User: How does a binder grip a surface that mixes acidic side chains, arginines and small hydrophobic patches across helices and loops? My target is an HTH gntR-type domain-containing protein from Actinomycetes, and my binder is a nanobody.

Target sequence: MGEIDLDGPEPLFEQVAAAITRRIAAGTYQVGRRIPAVRAIADEFGVSQSTAEAAVRLLRERGLTRATHGRGTFVIAKPEEPAADA

Starting nanobody: QLQLQESGPGLVKPSETLSLTCTVSGGSVSRRFYYWGWIRQPPGKGLEWIGHILGGGIPTYNPSLENRVTISVDTSKNQFSLKLSSVTAADTAVYYCARKSFYANPRSADSFDYRGQGTLVTVSS

Modelled complex:
Amino acid sequence: MGEIDLDGPEPLFEQVAAAITRRIAAGTYQVGRRIPAVRAIADEFGVSQSTAEAAVRLLRERGLTRATHGRGTFVIAKPEEPAADA
Amino acid sequence: QLQLQESGPGLVKPSETLSLTCTVSGGSVSRRFYYWGWIRQPPGKGLEWIGHILGGGIPTYNPSLENRVTISVDTSKNQFSLKLSSVTAADTAVYYCARKSFYANPRSADSFDYRGQGTLVTVSS
Repeated sequence: MGEIDLDGPEPLFEQVAAAITRRIAAGTYQVGRRIPAVRAIADEFGVSQSTAEAAVRLLRERGLTRATHGRGTFVIAKPEEPAADA
Repeated sequence: QLQLQESGPGLVKPSETLSLTCTVSGGSVSRRFYYWGWIRQPPGKGLEWIGHILGGGIPTYNPSLENRVTISVDTSKNQFSLKLSSVTAADTAVYYCARKSFYANPRSADSFDYRGQGTLVTVSS
């Protein structure tokens, strides 16, 4: 199933960030390990490098990843599971 | 339980500003892994995404409406709001406030996991 709706109105960088977050939640990218580099993200999702950069920036802002100069971007936490708020 | 409730005037005159508030109970608008947004359904048409705001972040809007839309959050009241300026009859619709997970799949048939009952807003002279 496609992870990105290129024709939809929602910003592509949010969609890319969501896709990577689902992979972190699923354990595809484990805490302490790298996510793909920006160029690889852009290539995989068929988006511009600037869109991939914005997605990675959003992941960092949400506390999911940390950039390490010259060493890539590492997962530092899993997202909170969506839970019933009852 | 999490509940979302729309409130605001049901009748708005052309060229004026449509203003709605969503009151959230059983959860917090500032949780960092949720989007809080607005969708609408004009009579006889499908749902249209208006925009959303990530908890603690800035809003994003449907490009077709972005020049007229403002979404904001009042964390002290646990509310978020919609303002749509310069309305016309084409803006007549049922308006819903809704929550979406930060990592919801955009191709899912129901990407919003909670939604209000909706409120009809009619734009008429």

Advisor: In general, it needs polar partners for the charges it buries and close-fitting nonpolar surfaces for the rest. All structures and binding changes here are computed, with no measurement to confirm them. Numbering runs sequentially along each chain, not by an antibody scheme. Each design mutates the running best, initially your starting nanobody.

User: How do Ser101Glu and Ala104Ile together alter recognition of the target?

Advisor: Predicted recognition worsens. Before the change, CDR3's Ser101 grazes target Pro82, and the Ala104 backbone hydrogen-bonds to target Arg22. The mutant has no reliably modelled binding position. Added charge or bulk may disturb the loop, but neither mutation can be blamed individually.

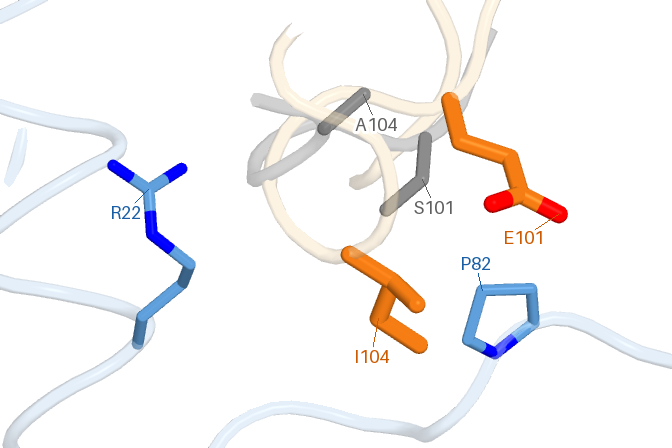
Ser101Glu and Ala104Ile near target Arg22 and Pro82, with old side chains gray, new ones orange and target residues blue. Only one of the repeated predictions is pictured each time, with dashes for its possible hydrogen bonds; the text follows the consensus of the predictions, so the two can differ.

User: Arg32Leu with Tyr103Phe: keep or toss?

Advisor: Toss; predicted binding is far worse. Arg32 in CDR1 hydrogen-bonds with target Arg62, while Tyr103 in CDR3 rests against target Ala18, Thr21, Arg22 and Pro79. The pair removes a charge and a hydroxyl, and the resulting complex is too uncertain to show which loss matters.

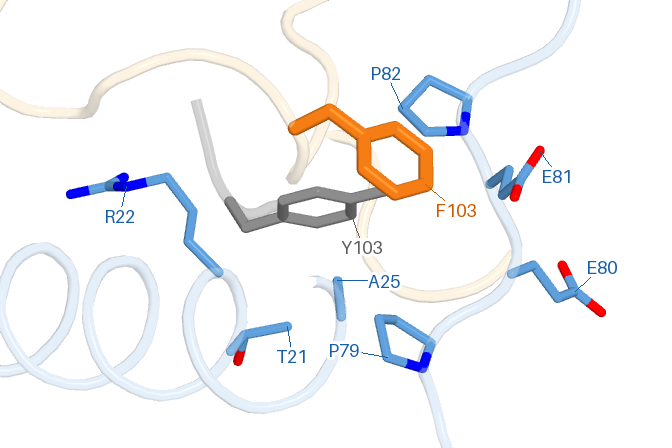
Tyr103Phe laid onto the earlier design's pose, near target Thr21, Arg22 and Pro79.

User: What verdict would you give Gly56Glu?

Advisor: Unfavourable; computed binding drops sharply. Gly56 in CDR2 only brushes target Arg62, and the mutant cannot be placed reliably, so contacts do not explain the loss. The loop may need glycine's small size or backbone freedom.

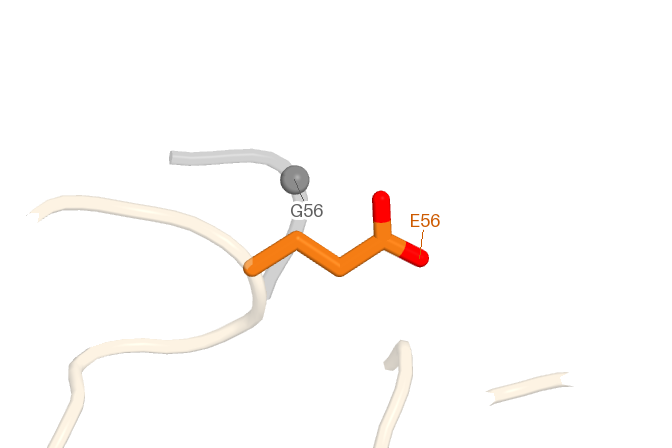
Gly56Glu, with no target residue close enough to be drawn.

User: What does Tyr34Pro do to recognition?

Advisor: It is predicted to become much poorer. Tyr34 in CDR1 lies against target Pro82 and hydrogen-bonds to the backbone of target Ala83. Proline removes the phenol ring and constrains the binder's backbone, either of which might explain why no convincing complex emerges.

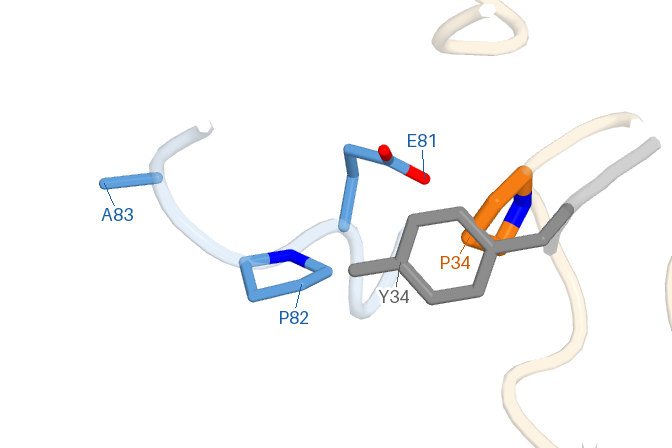
Tyr34Pro beside target Glu81, Pro82 and Ala83.

User: Keep or toss Lys100Arg?

Advisor: Toss; modelled binding worsens greatly. Lys100 in CDR3 forms a salt bridge with target Glu10. Arginine retains the charge, yet the binder's placement becomes uncertain, suggesting that its broad guanidinium group fits poorly where lysine's compact tip sits.

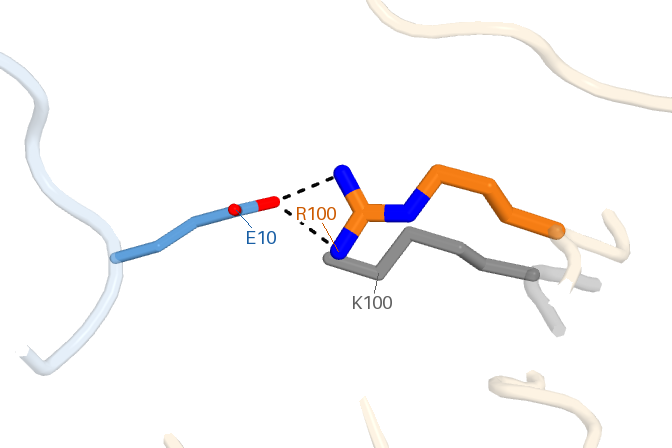
Lys100Arg beside target Glu10.

User: What is your verdict on Asn105Met?

Advisor: Favourable; predicted binding goes up, making this the running best. Both side chains at this CDR3 position lean on target Arg22, but methionine may better suit the arginine's hydrocarbon stem. Binder Pro106 also gains contact with target Ile4. Meanwhile, binder Trp49 loses contact with target Glu10, and binder Arg107 loses its hydrogen bond to the target's Ile4 backbone.

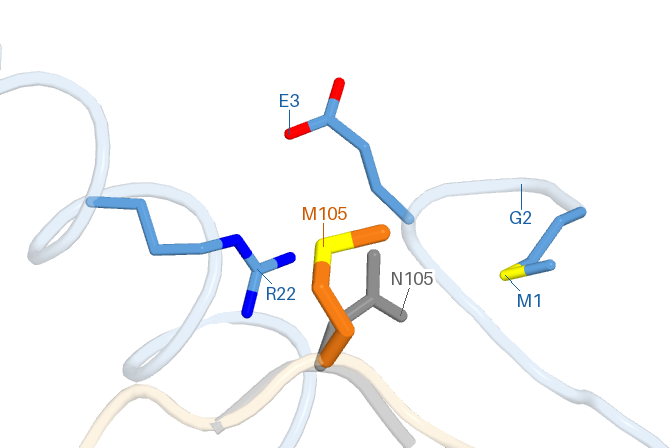
Asn105Met near target Met1, Gly2, Glu3 and Arg22.

User: How do Gly55Ile and Met105Tyr change recognition?

Advisor: Predicted recognition improves, and both enter the running best. Position 55 in CDR2 keeps its backbone hydrogen bond to target Arg62, and Tyr105 still lies against target Arg22. Binder Tyr34 shifts from target Pro82 to Glu81, and binder Arg31 loses a salt bridge with target Glu80. Isoleucine might steady its loop, or tyrosine might cover the arginine better; this pair cannot separate the two.

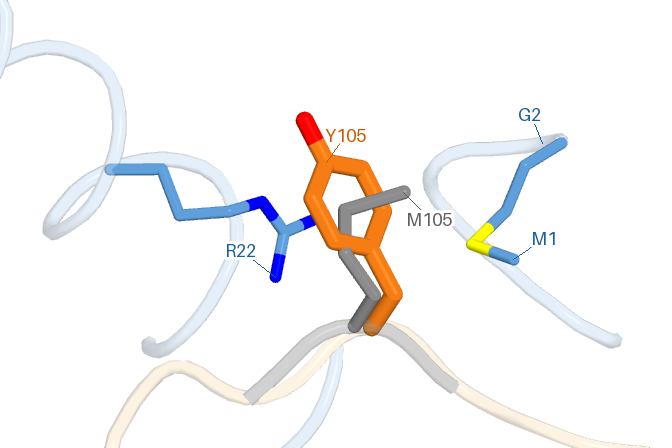
Met105Tyr near target Met1, Gly2 and Arg22.

User: Gly57Glu plus Thr60Val: keep or toss?

Advisor: Toss; expected binding is far weaker. In CDR2, Glu57 turns a glancing contact with target Arg62 into a salt bridge. Val60 still touches target Pro11, but loses threonine's packing and hydrogen bond with target Glu14. That loss may outweigh the new bridge, although replacing the glycine could also hurt.

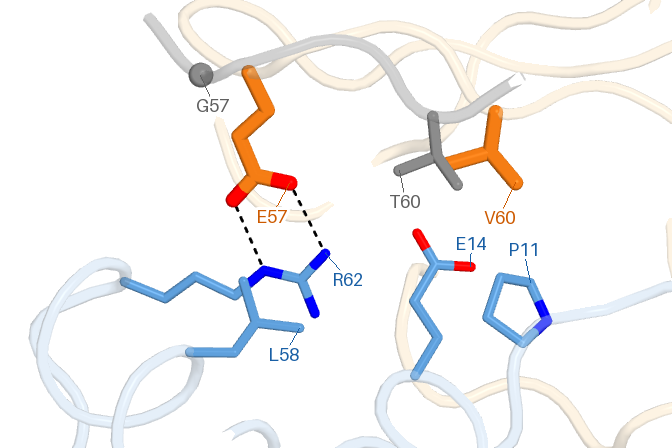
Gly57Glu and Thr60Val with target Pro11, Glu14, Leu58 and Arg62.

User: How would you judge Tyr35His?

Advisor: Unfavourable; predicted binding falls steeply. Tyr35 in CDR1 sits against target Glu14, whereas histidine yields no dependable arrangement. Its shorter side chain may fail to reach where tyrosine's tip does.

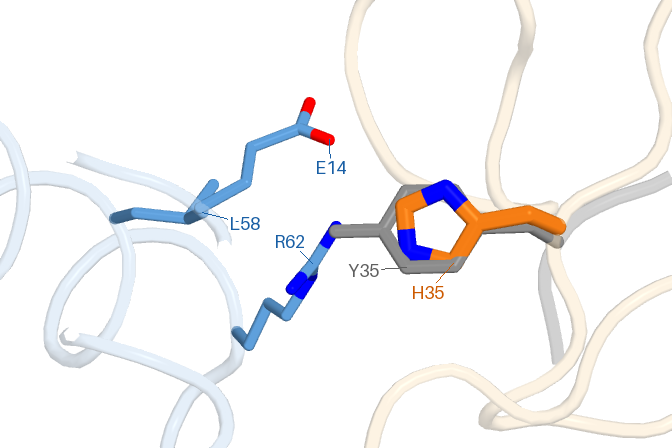
Tyr35His near target Glu14, Leu58 and Arg62.

User: How does Tyr105Arg affect recognition?

Advisor: Modelled recognition worsens. The new arginine touches target Arg22, as tyrosine does, but brings two positive charges together. Repulsion is a plausible cause, consistent with uncharged methionine and tyrosine faring better here.

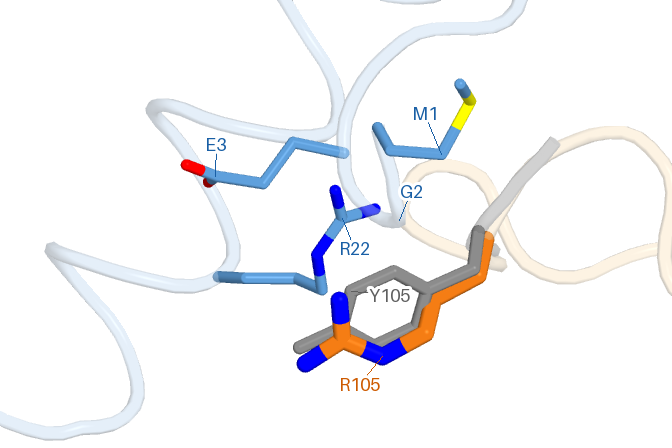
Tyr105Arg near target Met1, Gly2, Glu3 and Arg22.

User: Would you keep or toss Phe33Asn?

Advisor: Toss; computed binding is much worse. In the running best, CDR1's Phe33 nestles among target Arg62, Leu64, Pro79, Glu80 and Glu81, with a backbone hydrogen bond to the last. Small, polar asparagine probably cannot fill that space, and the mutant has no clear docking position.

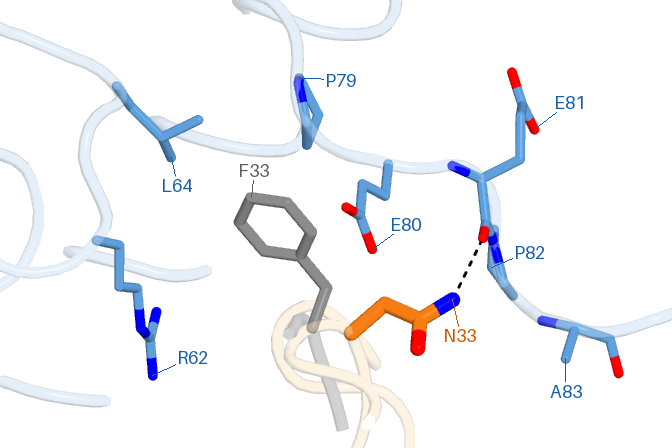
Phe33Asn among target Arg62, Leu64, Pro79, Glu80 and Glu81.

User: What is the verdict on Phe33Arg with Ser108Asn?

Advisor: Unfavourable; predicted binding drops a long way, and the new contacts are uncertain. Ser108 in CDR3 only skims target Asp5 and Pro9. Losing the binder's well-packed Phe33 ring is the likelier cause, given the asparagine result, but Ser108Asn could contribute.

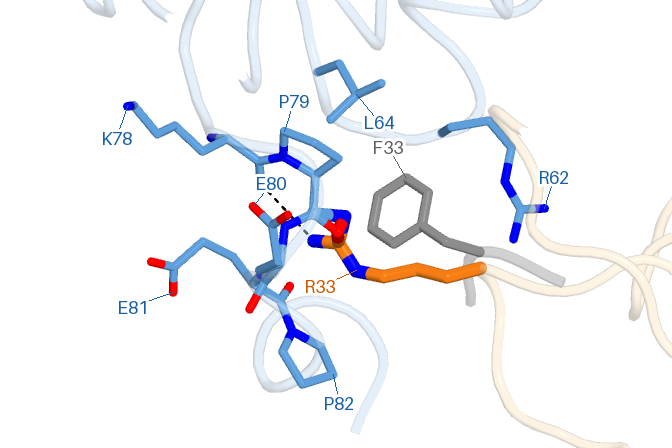
Phe33Arg among target Arg62, Leu64, Pro79 and Glu80.

User: How does Tyr35Phe alter recognition?

Advisor: It worsens greatly in the prediction. Only a hydroxyl is removed from the ring that meets target Glu14, yet no trustworthy complex results. Together with histidine, this suggests a need for tyrosine's full length and polar tip, although the packing contact alone does not explain it.

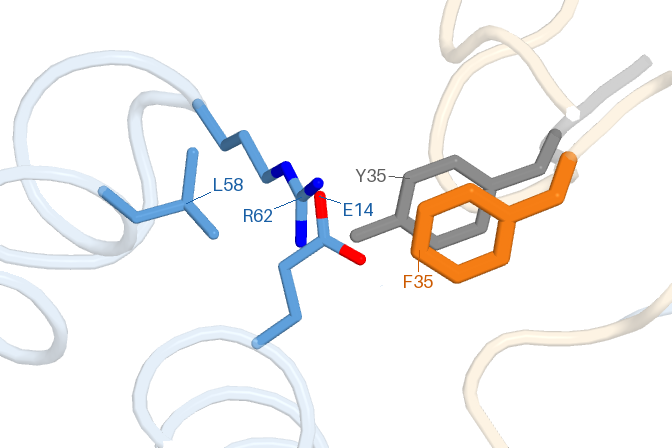
Tyr35Phe near target Glu14, Leu58 and Arg62.

User: Pro106Thr: keep or toss?

Advisor: Toss; predicted binding is far poorer. Pro106 in CDR3 fits against target Glu3, Ile4, Asp5 and Gln15, while the threonine variant cannot be positioned with confidence. Proline may both supply a packing surface and hold the loop in shape.

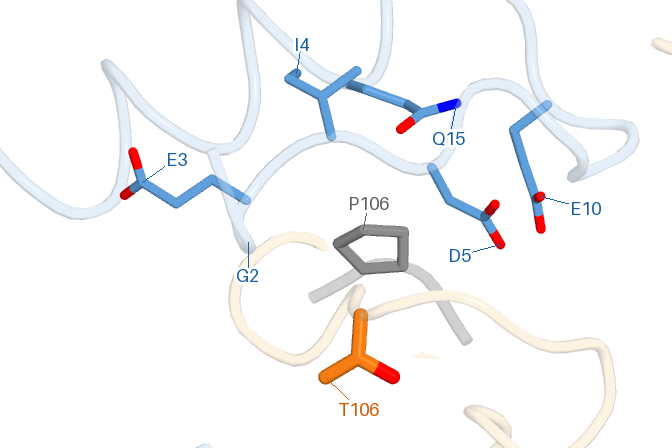
Pro106Thr near target Glu3, Ile4, Asp5 and Gln15.

User: What verdict do Ile55Gly and Tyr103Phe get together?

Advisor: Unfavourable; modelled binding goes down. Gly55 retains the backbone hydrogen bond to target Arg62. Phe103 retains tyrosine's contacts with target Ala18, Thr21, Arg22 and Pro79, including the backbone bond to Arg22. These unchanged contacts leave the decline unexplained.

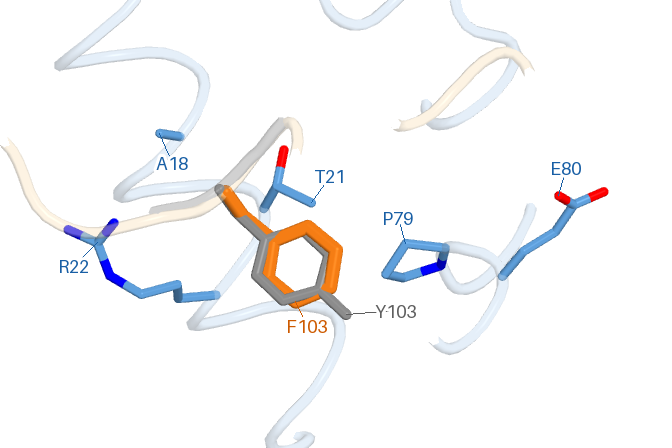
Tyr103Phe beside target Ala18, Thr21, Arg22, Pro79 and Glu80.

User: What does Thr60Ser do to recognition?

Advisor: Predicted recognition improves, and this becomes the running best. Serine keeps the contact with target Pro11 and the hydrogen bond to target Glu14, though it no longer packs against that glutamate. Dropping the methyl may let the hydroxyl settle more comfortably. The poor showing of the valine-containing design also fits a need for that hydroxyl.

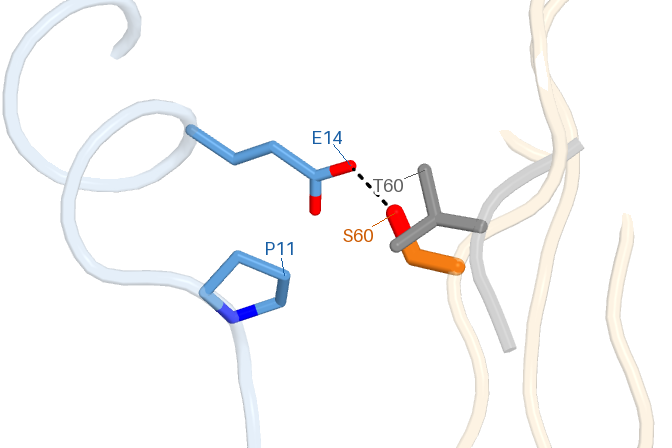
Thr60Ser beside target Pro11 and Glu14.

User: Keep or toss Tyr114Asn?

Advisor: Either; predicted binding is about the same. Tyr114 in CDR3 hydrogen-bonds to target Asp85, whereas asparagine makes no persistent contact. That bond, near the end of the target chain, appears to add little. The running best retains tyrosine.

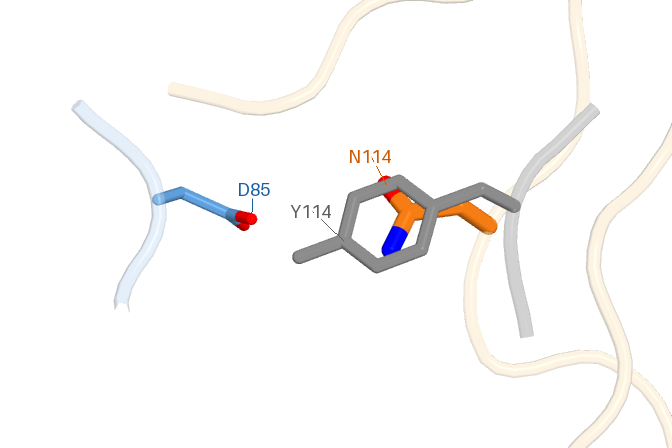
Tyr114Asn near target Asp85.

User: What verdict would you give Tyr103Phe alone?

Advisor: Neutral; computed binding is essentially flat, and the running best stays. The ring still meets target Ala18, Thr21, Arg22 and Pro79, and the backbone bond to Arg22 persists, so the hydroxyl seems dispensable. This points to Arg32Leu and Ile55Gly as the costly mutations in the earlier pairs, though the surrounding sequences differ.

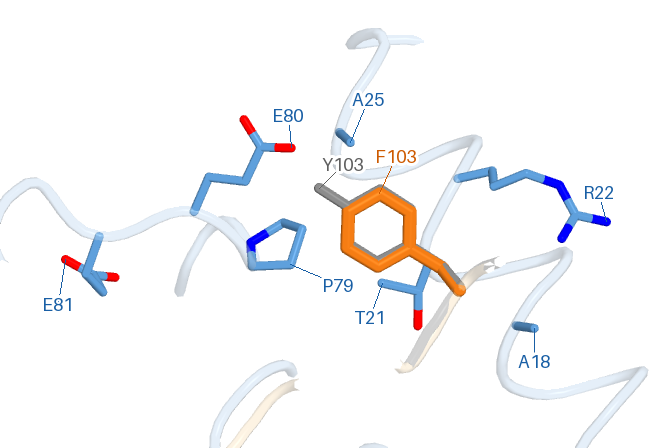
Tyr103Phe near target Ala18, Thr21, Arg22 and Pro79.

User: Which design is best overall?

Advisor: The one carrying Gly55Ile, Thr60Ser and Asn105Tyr relative to the start. Its predicted binding is far better than the starting nanobody's, and its interface is modelled with confidence.

Final sequence: QLQLQESGPGLVKPSETLSLTCTVSGGSVSRRFYYWGWIRQPPGKGLEWIGHILIGGIPSYNPSLENRVTISVDTSKNQFSLKLSSVTAADTAVYYCARKSFYAYPRSADSFDYRGQGTLVTVSS

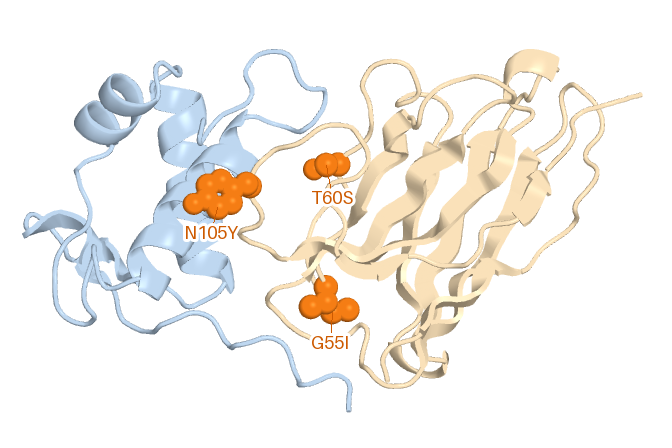
The final complex, with the target pale blue, the binder pale orange and side chains that differ from the start as orange spheres.

User: What does this target want from a binder?

Advisor: The predictions favour uncharged packing around its arginines. Around target Arg22, that means an aromatic ring at binder position 103 and methionine or tyrosine at 105. Around target Arg62, binder Phe33, Leu54 and Phe102 supply the packing, though the latter two are never varied. Binder Arg32 and Ile55 add hydrogen bonds there, and both seem worth retaining.

Near the target's acidic residues, the predictions favour precisely sized partners: binder Lys100 for target Glu10, and binder Tyr35 and a small hydroxyl side chain at 60, preferably serine, for target Glu14. Binder His52 also hydrogen-bonds to that glutamate, while binder Pro106 suits the target's N-terminal stretch.

In the binder, they argue against positive charge at 105, polar replacements for Phe33, proline at 34 and glutamate at 56. Even conservative swaps need care: arginine at 100 and phenylalanine at 35 both carry large predicted costs.